A nanobody against a CBS domain-containing protein

The target is a CBS domain-containing protein from Nitrospirota, possibly a single domain of the full protein. Its site combines strands, loops and one face of a helix.

Target sequence: MPTVADSMRREIKKVPHTATIKKVAARMKSDKVGSLFVEKKKELVGIVTETDIIRKAVATGANLGKVTAEKIMSSPIATIESYLSNGDANDMMGDLGVRHLAVTENGRIVGTVSVRDLLVAQQRISEPKITQD

Starting nanobody: QVQLVESGGGLVQAGGSLRLSCAASGSISSIYVMGWYRQAPGKERELVAAIFTSNGRTYYADSVKGRFTISRDNAKNTVYLQMNSLKPEDTAVYYCAAFVPFYPGGYWGQGTQVTVSS

Predicted starting complex, target first:
Amino acid sequence: MPTVADSMRREIKKVPHTATIKKVAARMKSDKVGSLFVEKKKELVGIVTETDIIRKAVATGANLGKVTAEKIMSSPIATIESYLSNGDANDMMGDLGVRHLAVTENGRIVGTVSVRDLLVAQQRISEPKITQD
Amino acid sequence: QVQLVESGGGLVQAGGSLRLSCAASGSISSIYVMGWYRQAPGKERELVAAIFTSNGRTYYADSVKGRFTISRDNAKNTVYLQMNSLKPEDTAVYYCAAFVPFYPGGYWGQGTQVTVSS
Repeated sequence: MPTVADSMRREIKKVPHTATIKKVAARMKSDKVGSLFVEKKKELVGIVTETDIIRKAVATGANLGKVTAEKIMSSPIATIESYLSNGDANDMMGDLGVRHLAVTENGRIVGTVSVRDLLVAQQRISEPKITQD
Repeated sequence: QVQLVESGGGLVQAGGSLRLSCAASGSISSIYVMGWYRQAPGKERELVAAIFTSNGRTYYADSVKGRFTISRDNAKNTVYLQMNSLKPEDTAVYYCAAFVPFYPGGYWGQGTQVTVSS
């Protein structure tokens, strides 16, 4: 069965908690990611997402050059262990009202999984096989 | 806070069986998975078996499939690991763990030694 470990992104991409939203957005663009962890005192303290930027900074008219990742991040971090199924992850995202979860192994964060990651995994299972002659 | 108390470890000959128990207490309503991990000397702690609390779905490491069974008491918050056909490589300290959504480190018991002699 497909698990979170099979669908997740095993990268810890992060910004300092003091990063401005302008810098966060630039980092999302250059790294081609929709979310970044937020780090404070060497600990991951939250996740900032494109949705957070739109709803908590742009829609509120905040100064993107001054408002920080810490101010708009989703915190505390919602997590799931990597061995749970993609179906369990989808249910948990729905129950918690989030579109991203940090993925843990042995209680340590090792990456992220998003609704999009789960949809991509589902499409791979559902696609017809291509027959070669 | 969640507190976990393991019991049931011991010394057993290869091919034998043991049953581990883990009782959870405290702030248990947000636990989404409980399970067993093990750590042998010089190795990293690894998942053995886990059970998702809302629907009872179980997960097993490949090395224990068909030999170990995780189950949960109907009174809840106690999980069991039935370990059959034990092998010397199953020798480790076994830890109960419980995870909640907003505490990445999870909650861990003190561990119980399982020793399988050849």

Residues are numbered sequentially along each chain, not by an antibody scheme. On the target, a strand carrying T79, I80 and E81 runs between loops at P76 to A78 and Y83 to S85. The helix presents D88, M92 and L96, and the stretch from T104 to I109 completes the site. All structures and outcomes here are computed predictions, not measurements. Each variant is made from the best design so far, called the baseline, and compared with it.

The first variant changes Y to T at position 32 in CDR1 and F to I at position 52 in CDR2. Y32 rests against the target's I80, L84 and M92 and hydrogen-bonds to the E81 backbone, while F52 lies on L84 and D88. The pair is predicted to weaken binding. I52 keeps its contacts and the binder's V100 gains a backbone bond to the target's T79, but T32 only grazes M92. The lost tyrosine ring is a plausible cause, although neither change is isolated.

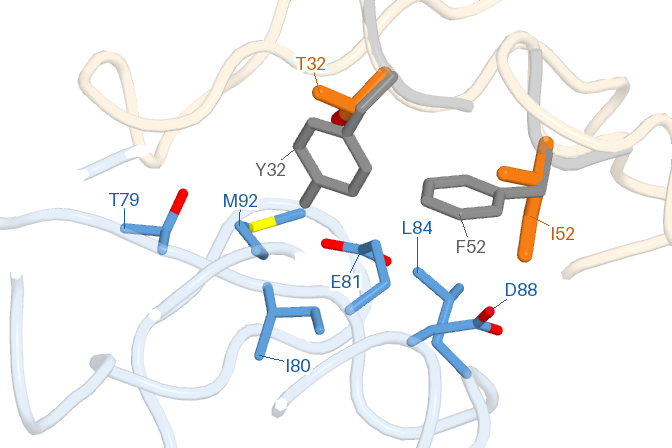
Y to T at position 32 and F to I at position 52 near the target's L84, D88 and M92, with old side chains gray, new ones orange and target residues blue. These views use one predicted model apiece and draw its polar contacts as dashes; the discussion ignores those that don't recur across predictions.

Next comes G to D at position 105 in CDR3, where glycine just brushes the target's G107. The variant scores far below the baseline. No reliable binding arrangement emerges, which so slight a contact does not explain.

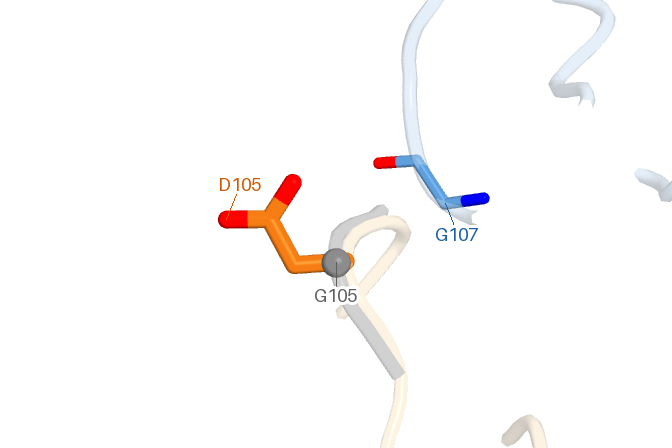
G to D at position 105, overlaid on the baseline pose beside the target's G107.

Y to W at position 32 enlarges the ring that meets the target's I80, L84 and M92. This is predicted to weaken binding greatly. The nanobody's placement becomes uncertain, perhaps because the indole fits poorly and lacks tyrosine's hydroxyl.

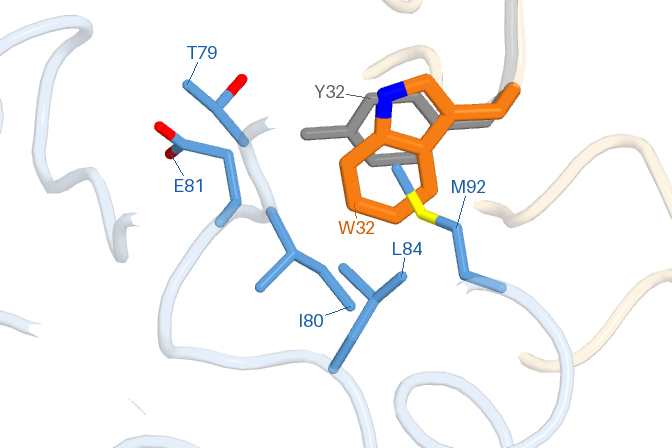
Y to W at position 32, overlaid on the baseline pose near the target's I80, L84 and M92.

Another variant pairs Y to F at position 32 with R to M at position 57 in CDR2. The tyrosine bonds to the target's E81 backbone, and the arginine forms a salt bridge with D88. Together the changes are predicted to be very harmful. The complex has no dependable geometry, possibly because two polar anchors disappear at once.

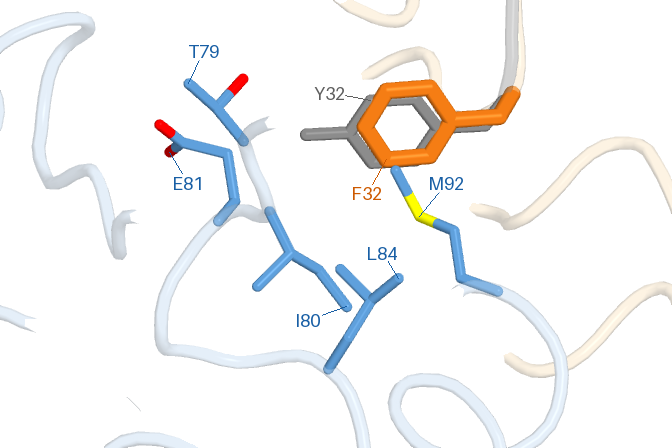
Y to F at position 32, overlaid on the baseline pose near the target's E81 and L84.

Y to D at position 59 in CDR2 comes with F to M at position 102 in CDR3. Y59 lies against the target's Y83 and L84 and hydrogen-bonds to D88 and the S85 backbone, while F102 covers the target's P76, I77, A78 and L96. The variant scores far below the baseline and cannot be placed with confidence. An aspartate near the target's acidic D88 may be repelled, though either change could contribute.

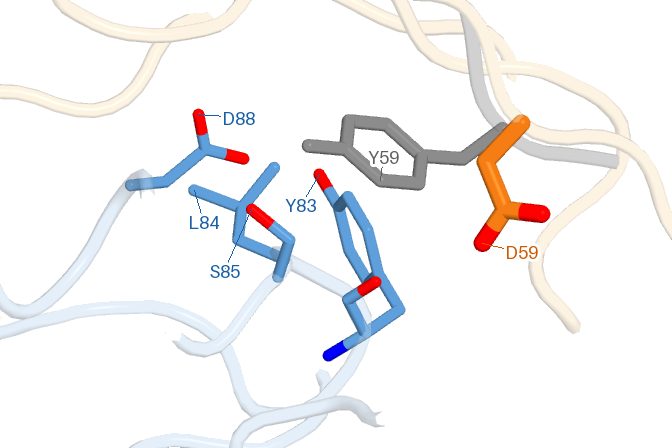
Y to D at position 59 near the target's Y83, L84, S85 and D88.

A to R at position 50 replaces a CDR2 methyl group lying against the target's Y83. Predicted binding weakens sharply. No clear pose remains, and a long, charged side chain probably has too little room here.

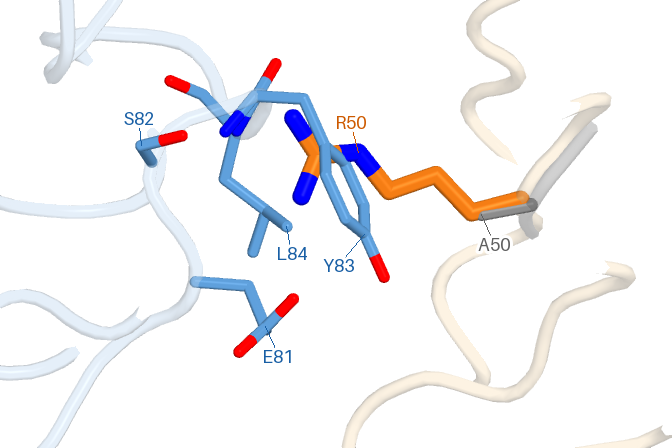
A to R at position 50, overlaid on the baseline pose near the target's Y83.

The next variant changes Y to K at position 32 and Y to F at position 59. Both tyrosines touch the target's L84, the first bonding to the E81 backbone and the second to S85 and D88. The combination is predicted to be very harmful, and the binding mode is left unresolved. Lysine may be a poor match for the nonpolar patch that Y32 covers.

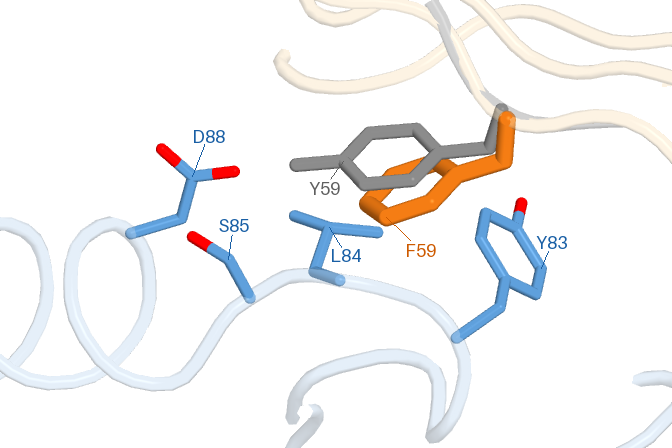
Y to F at position 59, overlaid on the baseline pose near the target's Y83, S85 and D88.

P to N at position 101 alters a CDR3 residue whose backbone bonds to the target's T79 and whose ring meets M92 and L96. It scores far below the baseline, with no trustworthy pose. Proline may hold the loop in shape against the strand, whereas asparagine is more flexible and more polar.

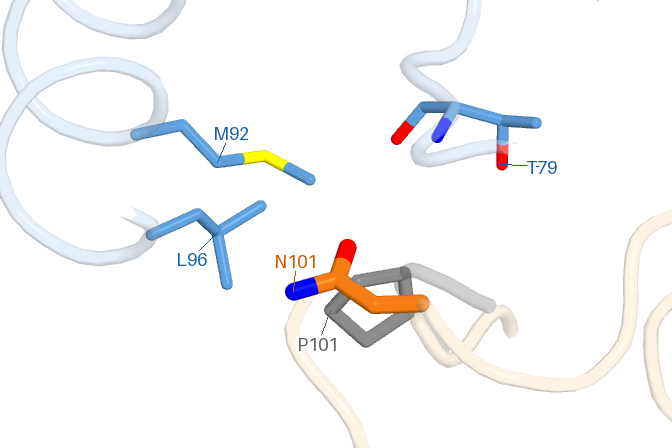
P to N at position 101, overlaid on the baseline pose near the target's T79, M92 and L96.

R to K at position 57 keeps the charge of the residue that pairs with the target's D88. The change is predicted to weaken binding greatly. K57 hydrogen-bonds to the target's S85 and the salt bridge is gone, suggesting that arginine's reach and forked head matter beyond charge alone.

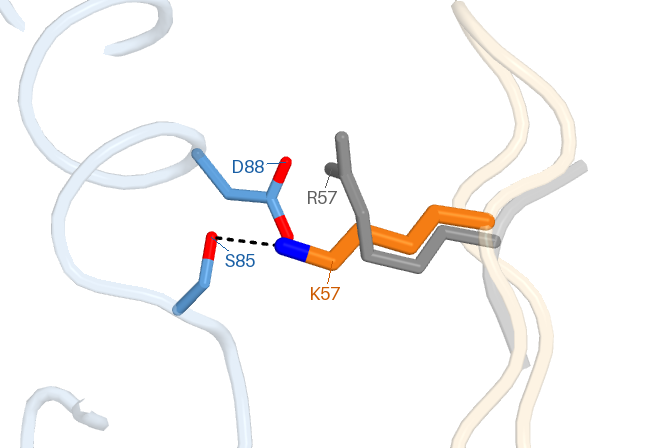
R to K at position 57 near the target's S85 and D88.

V to G at position 33 removes a CDR1 side chain that sits against the target's Y83 and L84. The variant scores far below the baseline. Its placement is unreliable, plausibly because glycine leaves a gap and loosens the backbone.

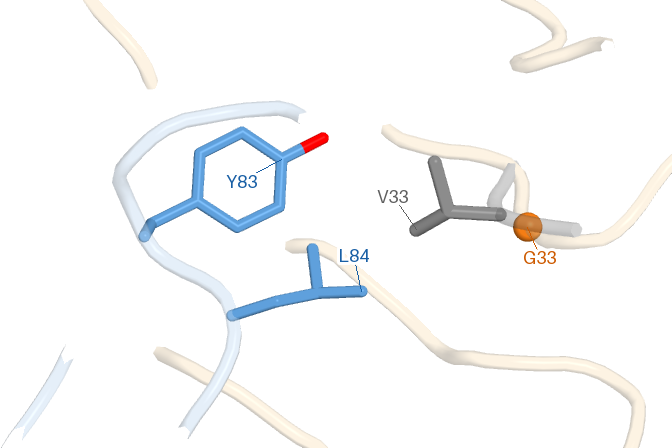
V to G at position 33, overlaid on the baseline pose near the target's Y83 and L84.

Y to F at position 59 now accompanies F to R at position 102. The tyrosine meets the target's Y83 to S85 and D88, and the phenylalanine meets P76 to A78 and L96. The pair is predicted to be harmless but brings no gain, so the baseline stands. F59 retains only Y83, while R102 lies along P76 and A78 and bonds to the P76 backbone. Either the lost contacts are dispensable or the new bond offsets them.

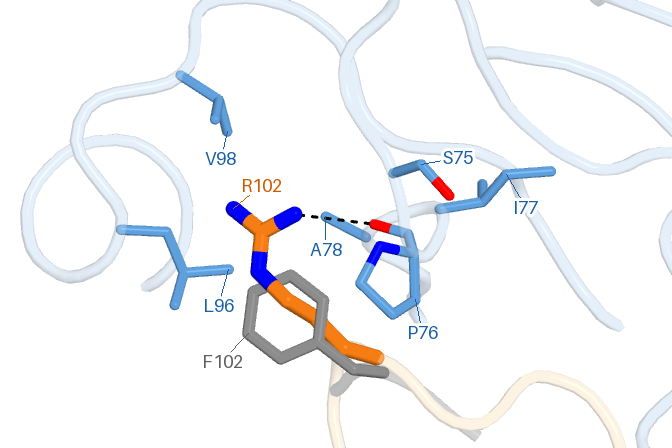
F to R at position 102 near the target's P76, A78 and L96.

Within CDR3, F to H at position 99 is combined with G to D at position 105. F99 rests on the target's E81, and G105 skims G107. This is predicted to strengthen binding, and both changes enter the baseline. H99 still touches E81 and adds a hydrogen bond to it, while D105 remains in slight contact with G107. Elsewhere, the binder's V100 gains a backbone bond to T79, Y37 loses its bond to Y83, and P101 leaves L96. A polar ring probably suits the glutamate better, though the contacts do not explain why D105, so damaging alone, is accepted here.

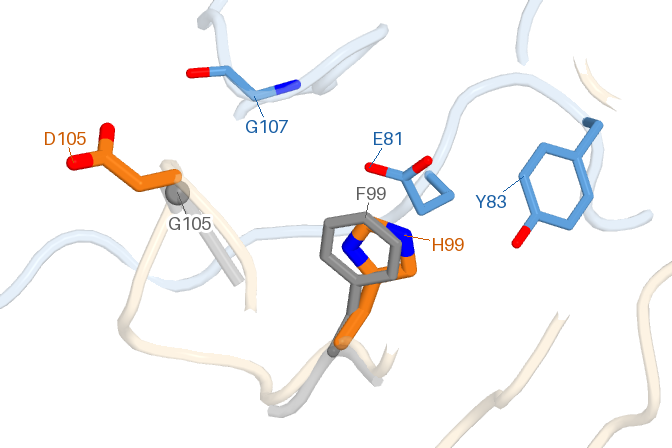
F to H at position 99 and G to D at position 105 near the target's E81, Y83 and G107.

F to R at position 52 replaces the ring lying on the target's L84 and D88. The change is predicted to be helpful and is carried into the baseline. R52 stays against L84 and forms a salt bridge with D88, and the binder's P101 regains L96. Arginine appears to serve both neighbors, offering a hydrocarbon stem to the leucine and a charge to the aspartate.

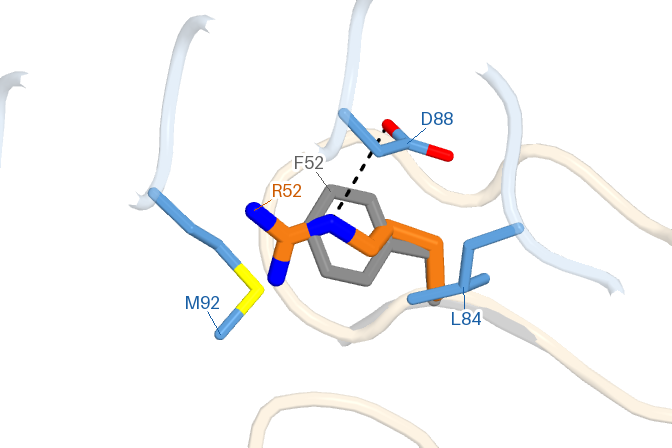
F to R at position 52 near the target's L84, D88 and M92.

H to K at position 99 is tried with P to M at position 101. The histidine bonds to the target's E81, and the proline meets T79, M92 and L96. The variant scores below the baseline. M101 preserves proline's contacts, but K99 touches E81 without bonding, and the binder's F102 loses I77. The missing bond, a looser loop or both may be responsible.

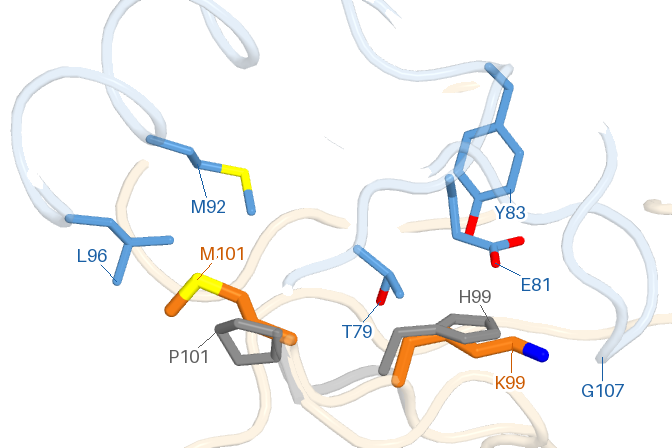
H to K at position 99 and P to M at position 101 near the target's T79, E81, M92 and L96.

Another variant changes R to Y at position 52 and D to E at position 105. R52 engages the target's L84 and D88, while D105 hardly reaches G107. Binding is predicted to weaken. Y52 touches both partners without a salt bridge, E105 remains peripheral, and the binder's P101 loses M92 and L96. The missing charge pair is a likely cause, though it is not isolated.

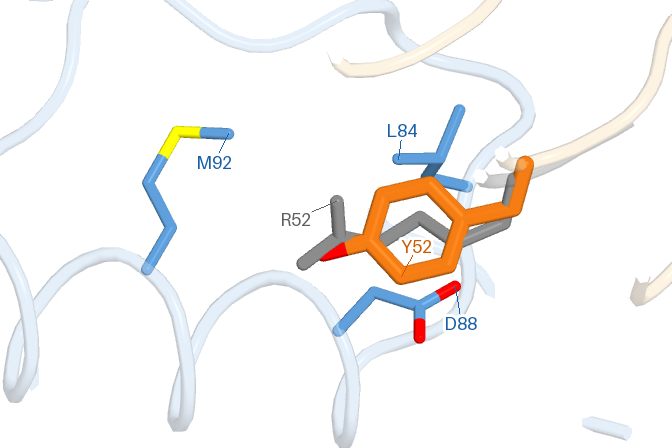
R to Y at position 52 near the target's L84, D88 and M92.

A to L at position 50 and F to D at position 102 alter the alanine beside the target's Y83 and the ring over P76 to A78 and L96. They are predicted to be very harmful, and no convincing complex forms. Leucine may crowd Y83, and aspartate would place a negative charge against a largely nonpolar surface.

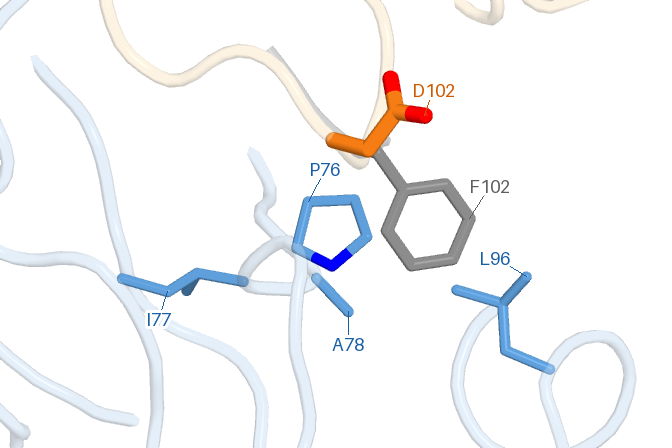
F to D at position 102 near the target's P76, I77, A78 and L96.

H to F at position 99 restores the starting residue in place of the histidine bonded to the target's E81. It scores below the baseline. F99 touches E81 without a hydrogen bond, and the binder's R52 slips off L84. This single change supports a contribution from histidine itself, probably through that bond.

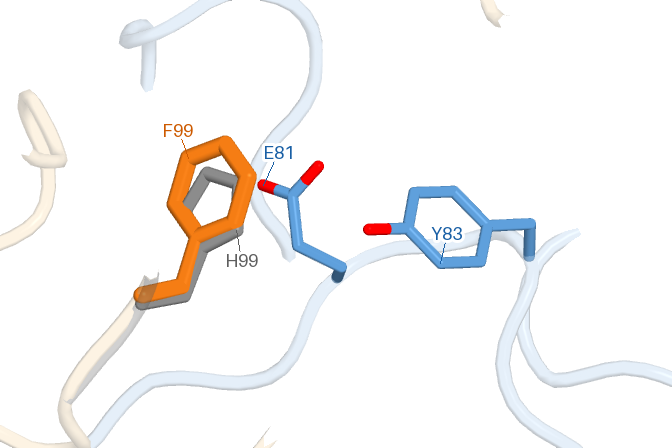
H to F at position 99 near the target's E81 and Y83.

D to Y at position 105 replaces the aspartate that grazes the target's G107. The variant scores level with the baseline and is not kept. Y105 reaches the target's E43 with a hydrogen bond, which seems worth little at the edge of the site.

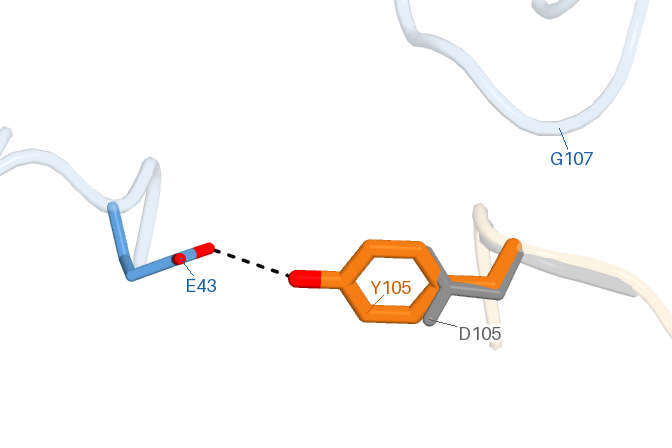
D to Y at position 105 near the target's E43 and G107.

The best design carries F to R at position 52, F to H at position 99 and G to D at position 105. It scores far above the starting nanobody, and its interface is predicted with confidence.

Final nanobody: QVQLVESGGGLVQAGGSLRLSCAASGSISSIYVMGWYRQAPGKERELVAAIRTSNGRTYYADSVKGRFTISRDNAKNTVYLQMNSLKPEDTAVYYCAAHVPFYPDGYWGQGTQVTVSS

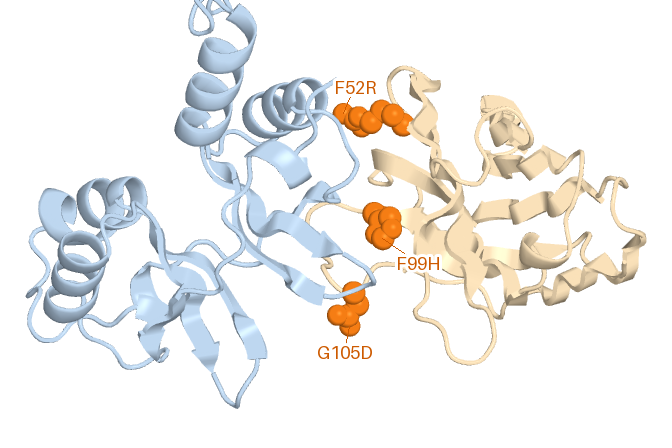
The final complex, with the target pale blue, the binder pale orange and the side chains that differ from the start as orange spheres.

The predictions favor a binder that gives the target's two acidic residues specific partners: arginines at positions 52 and 57 for D88, and histidine at 99, alongside the framework's Y37, for E81. Around these bonds they favor close packing, with tyrosine at 32 on the target's I80, L84 and M92, and with valine at 33, a small alanine at 50 and an aromatic ring at 59 around Y83. In CDR3 they favor proline at 101 bonding through its backbone to the target's T79, and phenylalanine at 102 over the P76 loop, where arginine is tolerated in one pairing. Position 105 makes little contact, and its effect depends on the rest of the design. The changes to avoid are replacing Y32, V33 or P101, exchanging R57 even for lysine and enlarging position 50, and, on the evidence of paired changes only, placing acids at 59 or 102.